# Side-chain changes in a nanobody directed at an anti-sigma factor antagonist

The site on this bacterial anti-sigma factor antagonist is largely helical and mixes leucines and a phenylalanine with arginine, lysine and glutamine. A binder must cover the nonpolar surface without leaving the polar groups beside it buried and unpaired. All structures and outcomes here came from computational prediction, not from experiment.

Target sequence: MSLQITSSQSDAGVMIKLTGTVDTKTAPDLLLKLTELDLPSLSELKVDMHEMTFMSSAGLRALLFAKQKMDQNSTLIVYGACDGVVDTIKKTGLTQAIVISEE

Starting nanobody: QVQLQESGGGLVQAGGSLRLSCAASGSIFSFIYMGWYRQAPGKQREFVAISDGESTVYAGSVKGRFTISRDNAKNTVYLQMNSLEPEDTAVYYCNVFIFLGDYWGQGTQVTVSA

Predicted starting complex, target first:
């Protein structure tokens, strides 16, 4: 199982694209990428999950970690998440911390 | 709600070693991440190391020289710093993340002389 992470920056914020699987083995790679961002200065972090096949609870914890490092008025937005990931975010009550795009 | 107490900082010559400790108190919740950041004078605070108890993540500049470990029974995280260089001089901050909470210590000074 593997995970590929790419990022792009703009004046509006940062977008990261996740390809593959975020599980116990790859979640540390996601966490490292997030810690490399200047999170306190971001108003928006977009996470593109269109090519992601699975995200474990370890991956969600990494995203929550990133949101907590961001400004309290900032937004972490998830795009293209599969139904399983969306359901998990909703049933764990994380929709106030993680915004789910309907795209 | 969570209090963090760092210790173990000090002055050391280049090539030396130090071990930092950070004890967490005030809450009985399990800690998700425990880690270390540092801030050199005139620079932004930067990531050093983090652990979730099973996995560890290191900044590239310290990988291979620093080792993070946890004692969950004591709610304590350690940073073993070997092969120290003058560029490692900074205030080192303990950071603890629990679900919906992010906590920081007061910092401990590490100074590495040539």
């Amino acid at each position: 199982m593997s995970l590929q992470i790419t990022s792009s920056q703009s004046d509006a914020g940062v977008m990261i694209k996740l390809t593959g699987t975020v599980d116990t083995k790859t979640a540390p790679d996601l966490l490292l990428k997030l810690t490399e961002l200047d999170l306190p200065s971001l108003s928006e972090l977009k996470v593109d999950m269109h090519e992601m096949t699975f995200m474990s609870s370890a991956g969600l914890r990494a995203l929550l970690f990133a949101k907590q490092k961001m400004d309290q008025n900032s937004t972490l937005i998830v795009y293209g998440a599969c139904d399983g990931v969306v359901d998990t975010i909703k049933k764990t009550g994380l929709t106030q911390a993680i915004v789910i795009s309907e795209e | 709600q969570v209090q963090l107490q760092e210790s173990g900082g000090g002055l050391v010559q280049a090539g030396g070693s130090l071990r930092l400790s950070c004890a967490a108190s005030g809450s009985i919740f399990s800690f998700i991440y425990m880690g270390w950041y540092r801030q050199a004078p005139g620079k932004q605070r930067e990531f050093v190391a983090i652990s979730d108890g099973e996995s560890t993540v290191y900044a590239g500049s310290v990988k291979g020289r620093f080792t993070i470990s946890r004692d969950n029974a004591k709610n304590t995280v350690y940073l073993q710093m070997n092969s120290l260089e003058p560029e490692d001089t900074a205030v080192y901050y303990c950071n603890v993340f629990i679900f919906l909470g992010d906590y920081w210590g007061q910092g401990t000074q590490v100074t590495v002389s040539a």

Numbering runs sequentially along each chain, without an antibody scheme. Every change was made in the nanobody and compared with the reference, the best design up to that step.

## Step 1. V57H

The predicted effect of V57H was strongly negative. In CDR2, valine had rested against target P28 and L32, whereas the histidine variant gave no reliable complex. A larger, polar ring probably suited this nonpolar patch poorly.

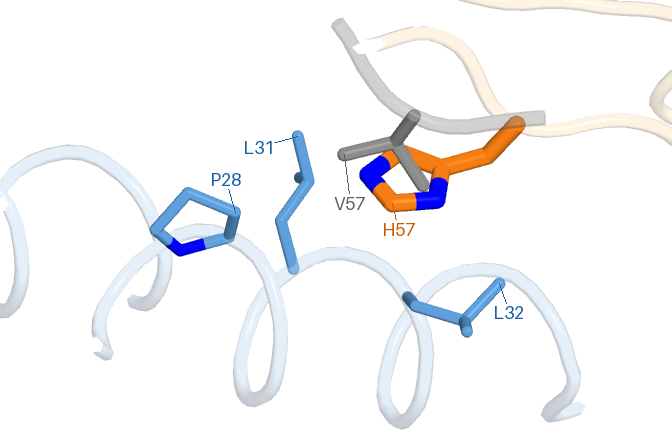
V57H near target P28, L31 and L32, with the old side chain gray, the new one orange and target residues blue. Here and below, any dashes link polar atoms that lie close in one sampled model; some don't hold up in repeat predictions, and the text doesn't count them.

## Step 2. F97R

F97R also had a strongly negative predicted effect. The CDR3 phenylalanine had contacted target L64, F65 and Q68, and with arginine the binder could not be placed confidently. Burying a charge against mostly nonpolar neighbors was a plausible cause.

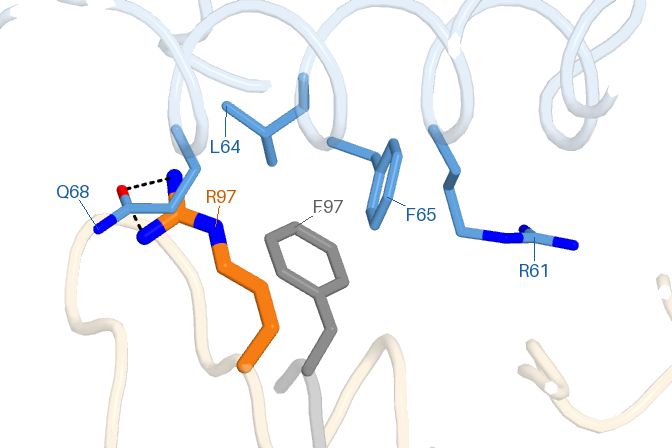
F97R with target R61, L64, F65 and Q68.

## Step 3. I50L/E54Q/V57M/D102E

For I50L/E54Q/V57M/D102E, the predicted effect was sharply negative. Binder I50 had touched target L31 and F65, V57 had met target P28 and L32, and D102 had formed a salt bridge with target K69. Binder E54 had no stable partner. No dependable pose remained, and the loss could not be assigned to one change.

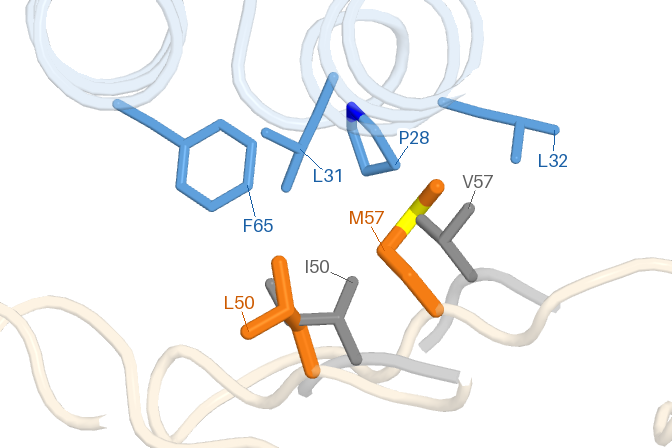
V57M and I50L near target P28, L31, L32 and F65.

## Step 4. N95V

N95V produced a large negative predicted effect. The CDR3 asparagine had hydrogen-bonded to target K69, which a valine side chain cannot do. Losing that partner for the lysine may explain why no convincing complex formed.

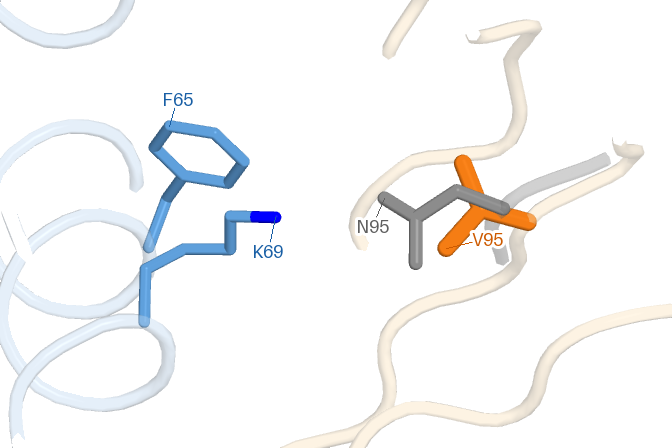
N95V beside target F65 and K69.

## Step 5. I28T/Y33M/G53L/T56N

The predicted effect of I28T/Y33M/G53L/T56N was positive, and this variant became the reference. In CDR1, methionine kept the tyrosine's contacts with target L31 and F65, gave up its hydrogen bond to the target A62 backbone, and reached target R61. In CDR2, L53 lay against the same arginine, where glycine had made no steady contact.

Binder D52 also gained a salt bridge with target R61, and binder V57 reached target L31. Binder positions 28 and 56 had no lasting contacts before or after. Fuller enclosure of the arginine may have helped, but no change was tested alone.

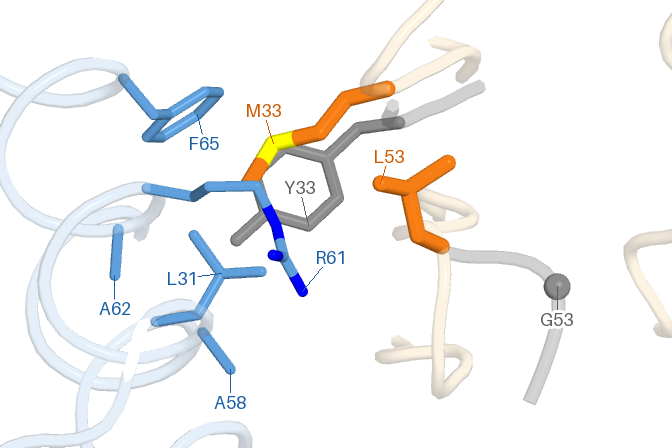
Y33M and G53L with target L31, A58, R61, A62 and F65.

## Step 6. I50L

On its own, I50L was predicted to be neutral, and the reference was kept. Leucine met target L31 and F65 just as isoleucine had, suggesting that either branching pattern fitted.

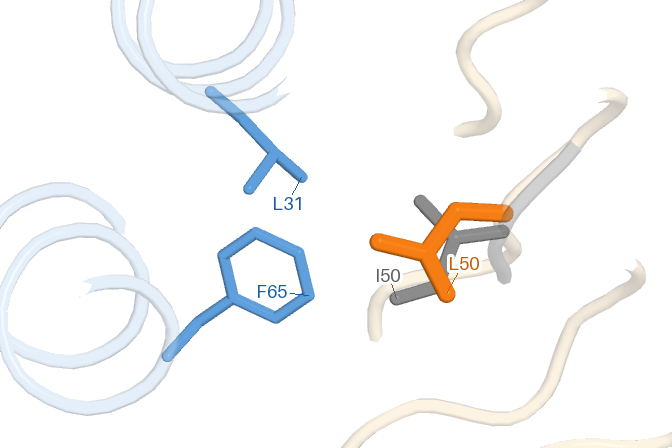
I50L beside target L31 and F65.

## Step 7. Y58L/N95P/L100F/D102R

Y58L/N95P/L100F/D102R had a markedly negative predicted effect. Binder Y58 had only grazed target L32, and binder L100 had brushed target L64, Q68 and Q96. The other changes removed a hydrogen bond and a salt bridge to target K69 and introduced a like charge. That may have been why no reliable pose emerged, although the causes were not separated.

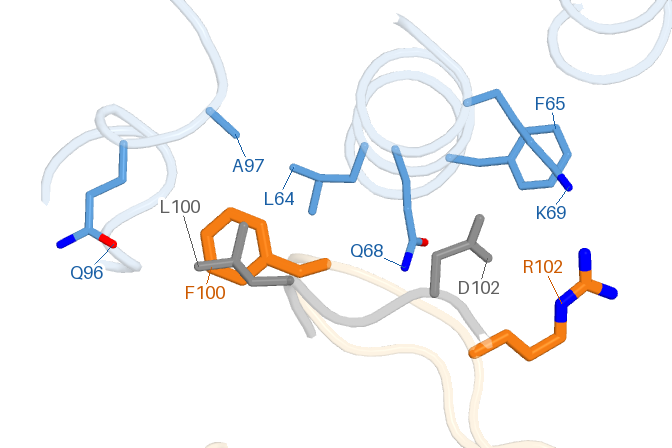
L100F and D102R with target L64, F65, Q68, K69, Q96 and A97.

## Step 8. S55F

With S55F the predicted effect was positive, and the change was carried forward. The CDR2 serine had scarcely reached target P28, whereas phenylalanine lay across target A27, P28 and L31. Binder E54 also gained a hydrogen bond to target T24. The broad ring probably covered nonpolar surface that serine had left exposed.

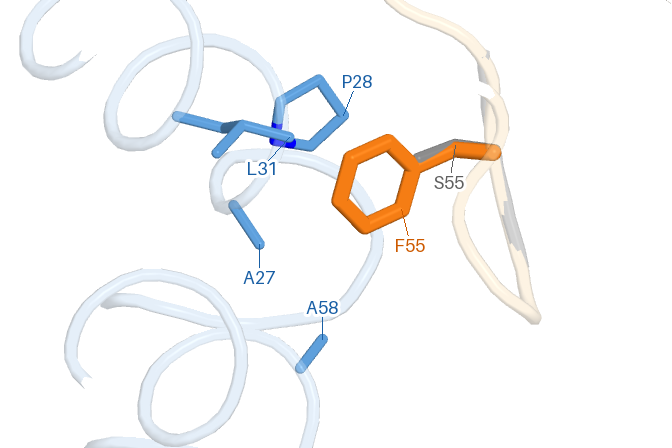
S55F near target A27, P28, L31 and A58.

## Step 9. F97L

F97L gave a positive predicted effect and entered the reference. Leucine retained the contacts with target F65 and Q68 but not with target L64. Binder F99 likewise left target L64, while binder L100 settled against target Q96. A smaller nonpolar side chain may have let CDR3 seat more comfortably.

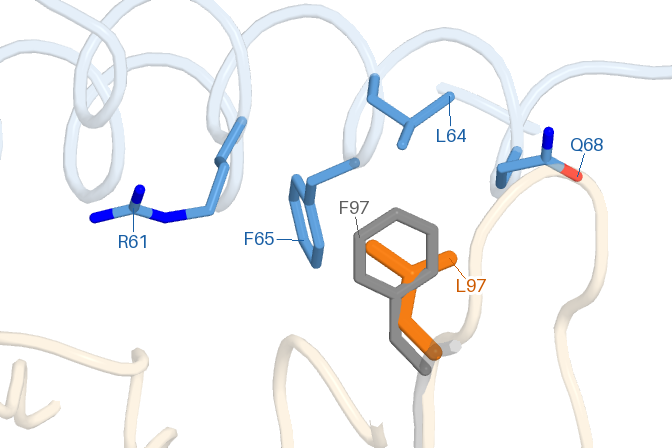
F97L with target R61, L64, F65 and Q68.

## Step 10. F55I

The predicted effect of F55I was negative. Isoleucine still touched target A27 and P28 but fell short of target L31. In CDR3, L97 lost target Q68, while I98 and G101 gained backbone hydrogen bonds to it and F99 returned to target L64. These gains apparently did not make up for the ring's wider coverage.

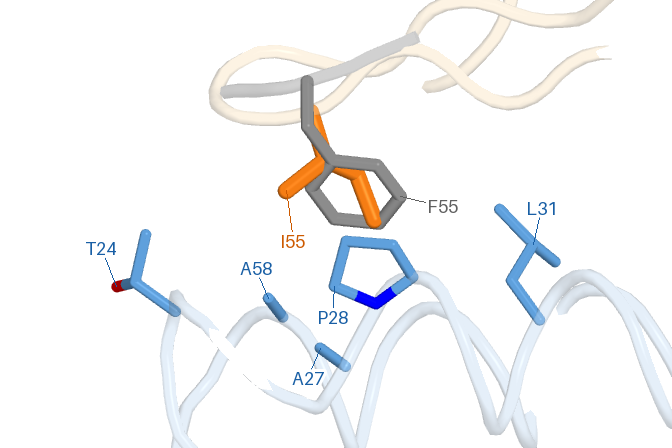
F55I near target T24, A27, P28, L31 and A58.

## Step 11. E54Y/F99N/L100T/D102N

Together, E54Y/F99N/L100T/D102N had a strongly negative predicted effect. Binder E54, which by then formed a salt bridge with target R61, became a tyrosine that only skimmed target T24 and R61. Binder N102 still touched target K69, but with a hydrogen bond in place of the salt bridge.

Binder F99 had covered target G93 and L94, and L100 had met target Q96. Their replacements instead made a backbone hydrogen bond (N99) and a glancing contact (T100) with target Q68. Lost charge pairing and lost packing could both have contributed.

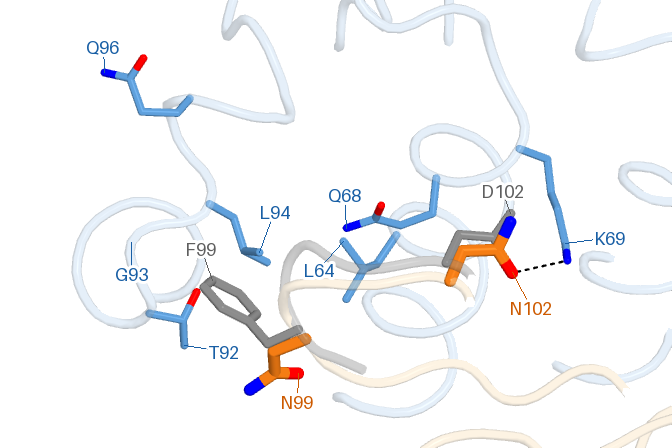
F99N and D102N with target L64, Q68, K69, T92, G93, L94 and Q96.

## Step 12. L53E/N95S/L97V/L100Q

L53E/N95S/L97V/L100Q was neutral in predicted effect and was not adopted. Binder E53 kept the packing against target R61 and added a salt bridge, S95 preserved the hydrogen bond to target K69, and V97 still met target F65 and Q68. Binder Q100 left target Q96 and only grazed target Q68, to which binder F99 gained a backbone hydrogen bond. The main interactions survived, though gains and losses may have cancelled.

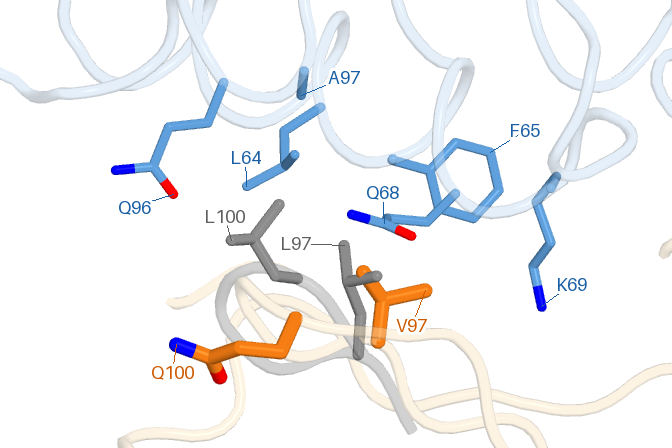
L97V and L100Q with target L64, F65, Q68, K69, Q96 and A97.

## Step 13. L97V

L97V alone had essentially no predicted effect, so leucine stayed. Valine touched target Q68 but not F65, and framework Y37 lost its contact with target K69. In apparent compensation, framework F47 reached target L32, and binder F99 and G101 formed backbone hydrogen bonds to target Q68.

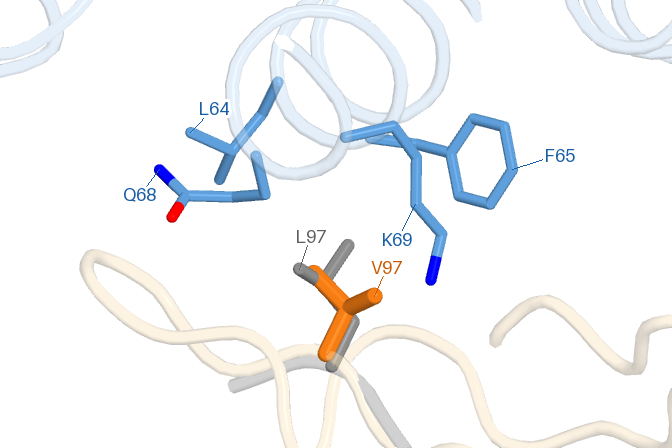
L97V beside target L64, F65, Q68 and K69.

## Step 14. L97Y

For L97Y, the predicted effect was strongly negative. Tyrosine kept target Q68 and traded target F65 for L64, which binder F99 also touched. Binder Y37 lost target K69, and binder L100 lost target Q96. Similar losses had been tolerated earlier, so the contacts did not explain the size of the effect. Added bulk and a poorly accommodated hydroxyl were possible causes.

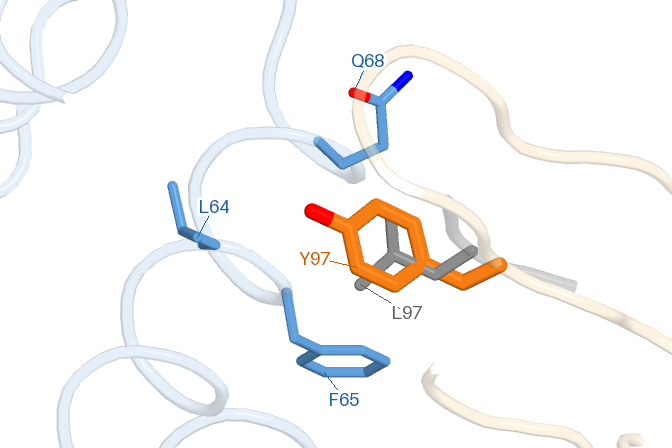
L97Y beside target L64, F65 and Q68.

## Step 15. D52E/F55I/L100H/G101S

A large negative predicted effect followed D52E/F55I/L100H/G101S. Binder E52 maintained the salt bridge with target R61, but binder E54 lost its own, and I55 retained only target P28. Binder H100 left target Q96, and both it and S101 merely brushed target Q68, as G101 had. Binder Y37 lost target K69, while F99 regained target L64. F55I had been unfavorable alone and probably accounted for part of the decline.

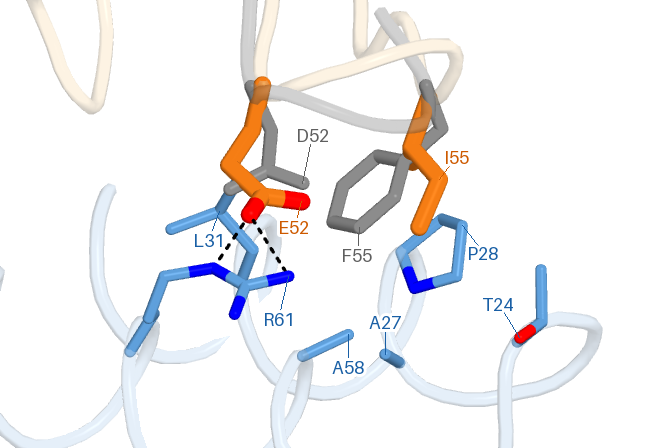
F55I and D52E with target T24, A27, P28, L31, A58 and R61.

## Step 16. E54Q/F55L/V57L/N95Y

The predicted effect of E54Q/F55L/V57L/N95Y was heavily negative. The changes removed a charge paired with target R61, reshaped side chains covering target A27, P28, L31 and L32, and put a bulky ring in place of the asparagine bonded to target K69. No trustworthy pose resulted, and any of them could have been responsible.

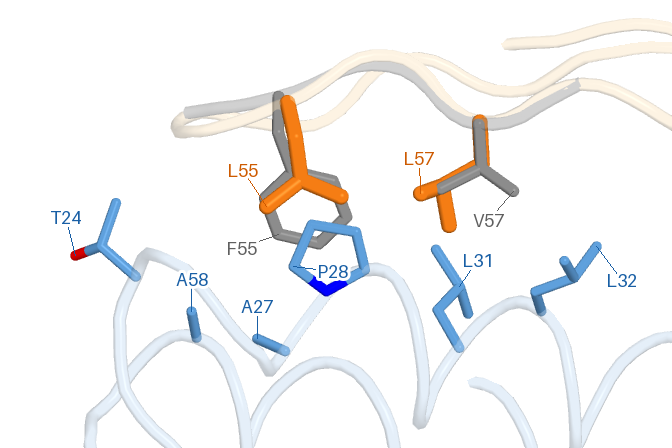
V57L and F55L, laid onto the earlier design's pose, with target T24, A27, P28, L31, L32 and A58.

## Final design

The best design was the reference from step 9, carrying I28T/Y33M/G53L/S55F/T56N/F97L. Its interface was modelled with confidence, and its predicted effect relative to the start was strongly positive.

Final nanobody: QVQLQESGGGLVQAGGSLRLSCAASGSTFSFIMMGWYRQAPGKQREFVAISDLEFNVYAGSVKGRFTISRDNAKNTVYLQMNSLEPEDTAVYYCNVLIFLGDYWGQGTQVTVSA

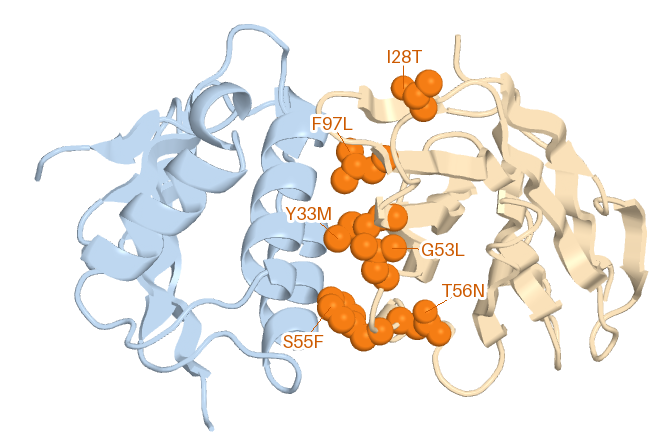
The final complex, with the target pale blue, the binder pale orange and side chains that differ from the start as orange spheres.

## What the predictions favored at this site

The predictions favored nonpolar cover for target A27, P28, L31, L32 and F65, supplied by binder M33, I50, F55 and V57. Position 55 did best with phenylalanine, and position 50 accepted isoleucine or leucine. Every design with a larger residue at 57 fared badly, although only histidine was tested alone. Position 97 preferred a modest aliphatic side chain, leucine or valine. Nearby, binder F99 and L100 covered target G93, L94 and Q96.

The target's basic residues were met by both packing and polar partners. Target R61 was flanked by binder I32, M33 and L53 and paired with binder D52 and E54. Target K69 lay against framework Y37 and W104, paired with binder D102, and hydrogen-bonded to binder position 95, where asparagine or, in one combination, serine served.

The predictions argued against arginine or tyrosine at binder position 97, histidine at 57, isoleucine at 55 and valine at 95. Removing the acids at binder positions 54 and 102 also appeared risky, though that evidence came only from combined changes.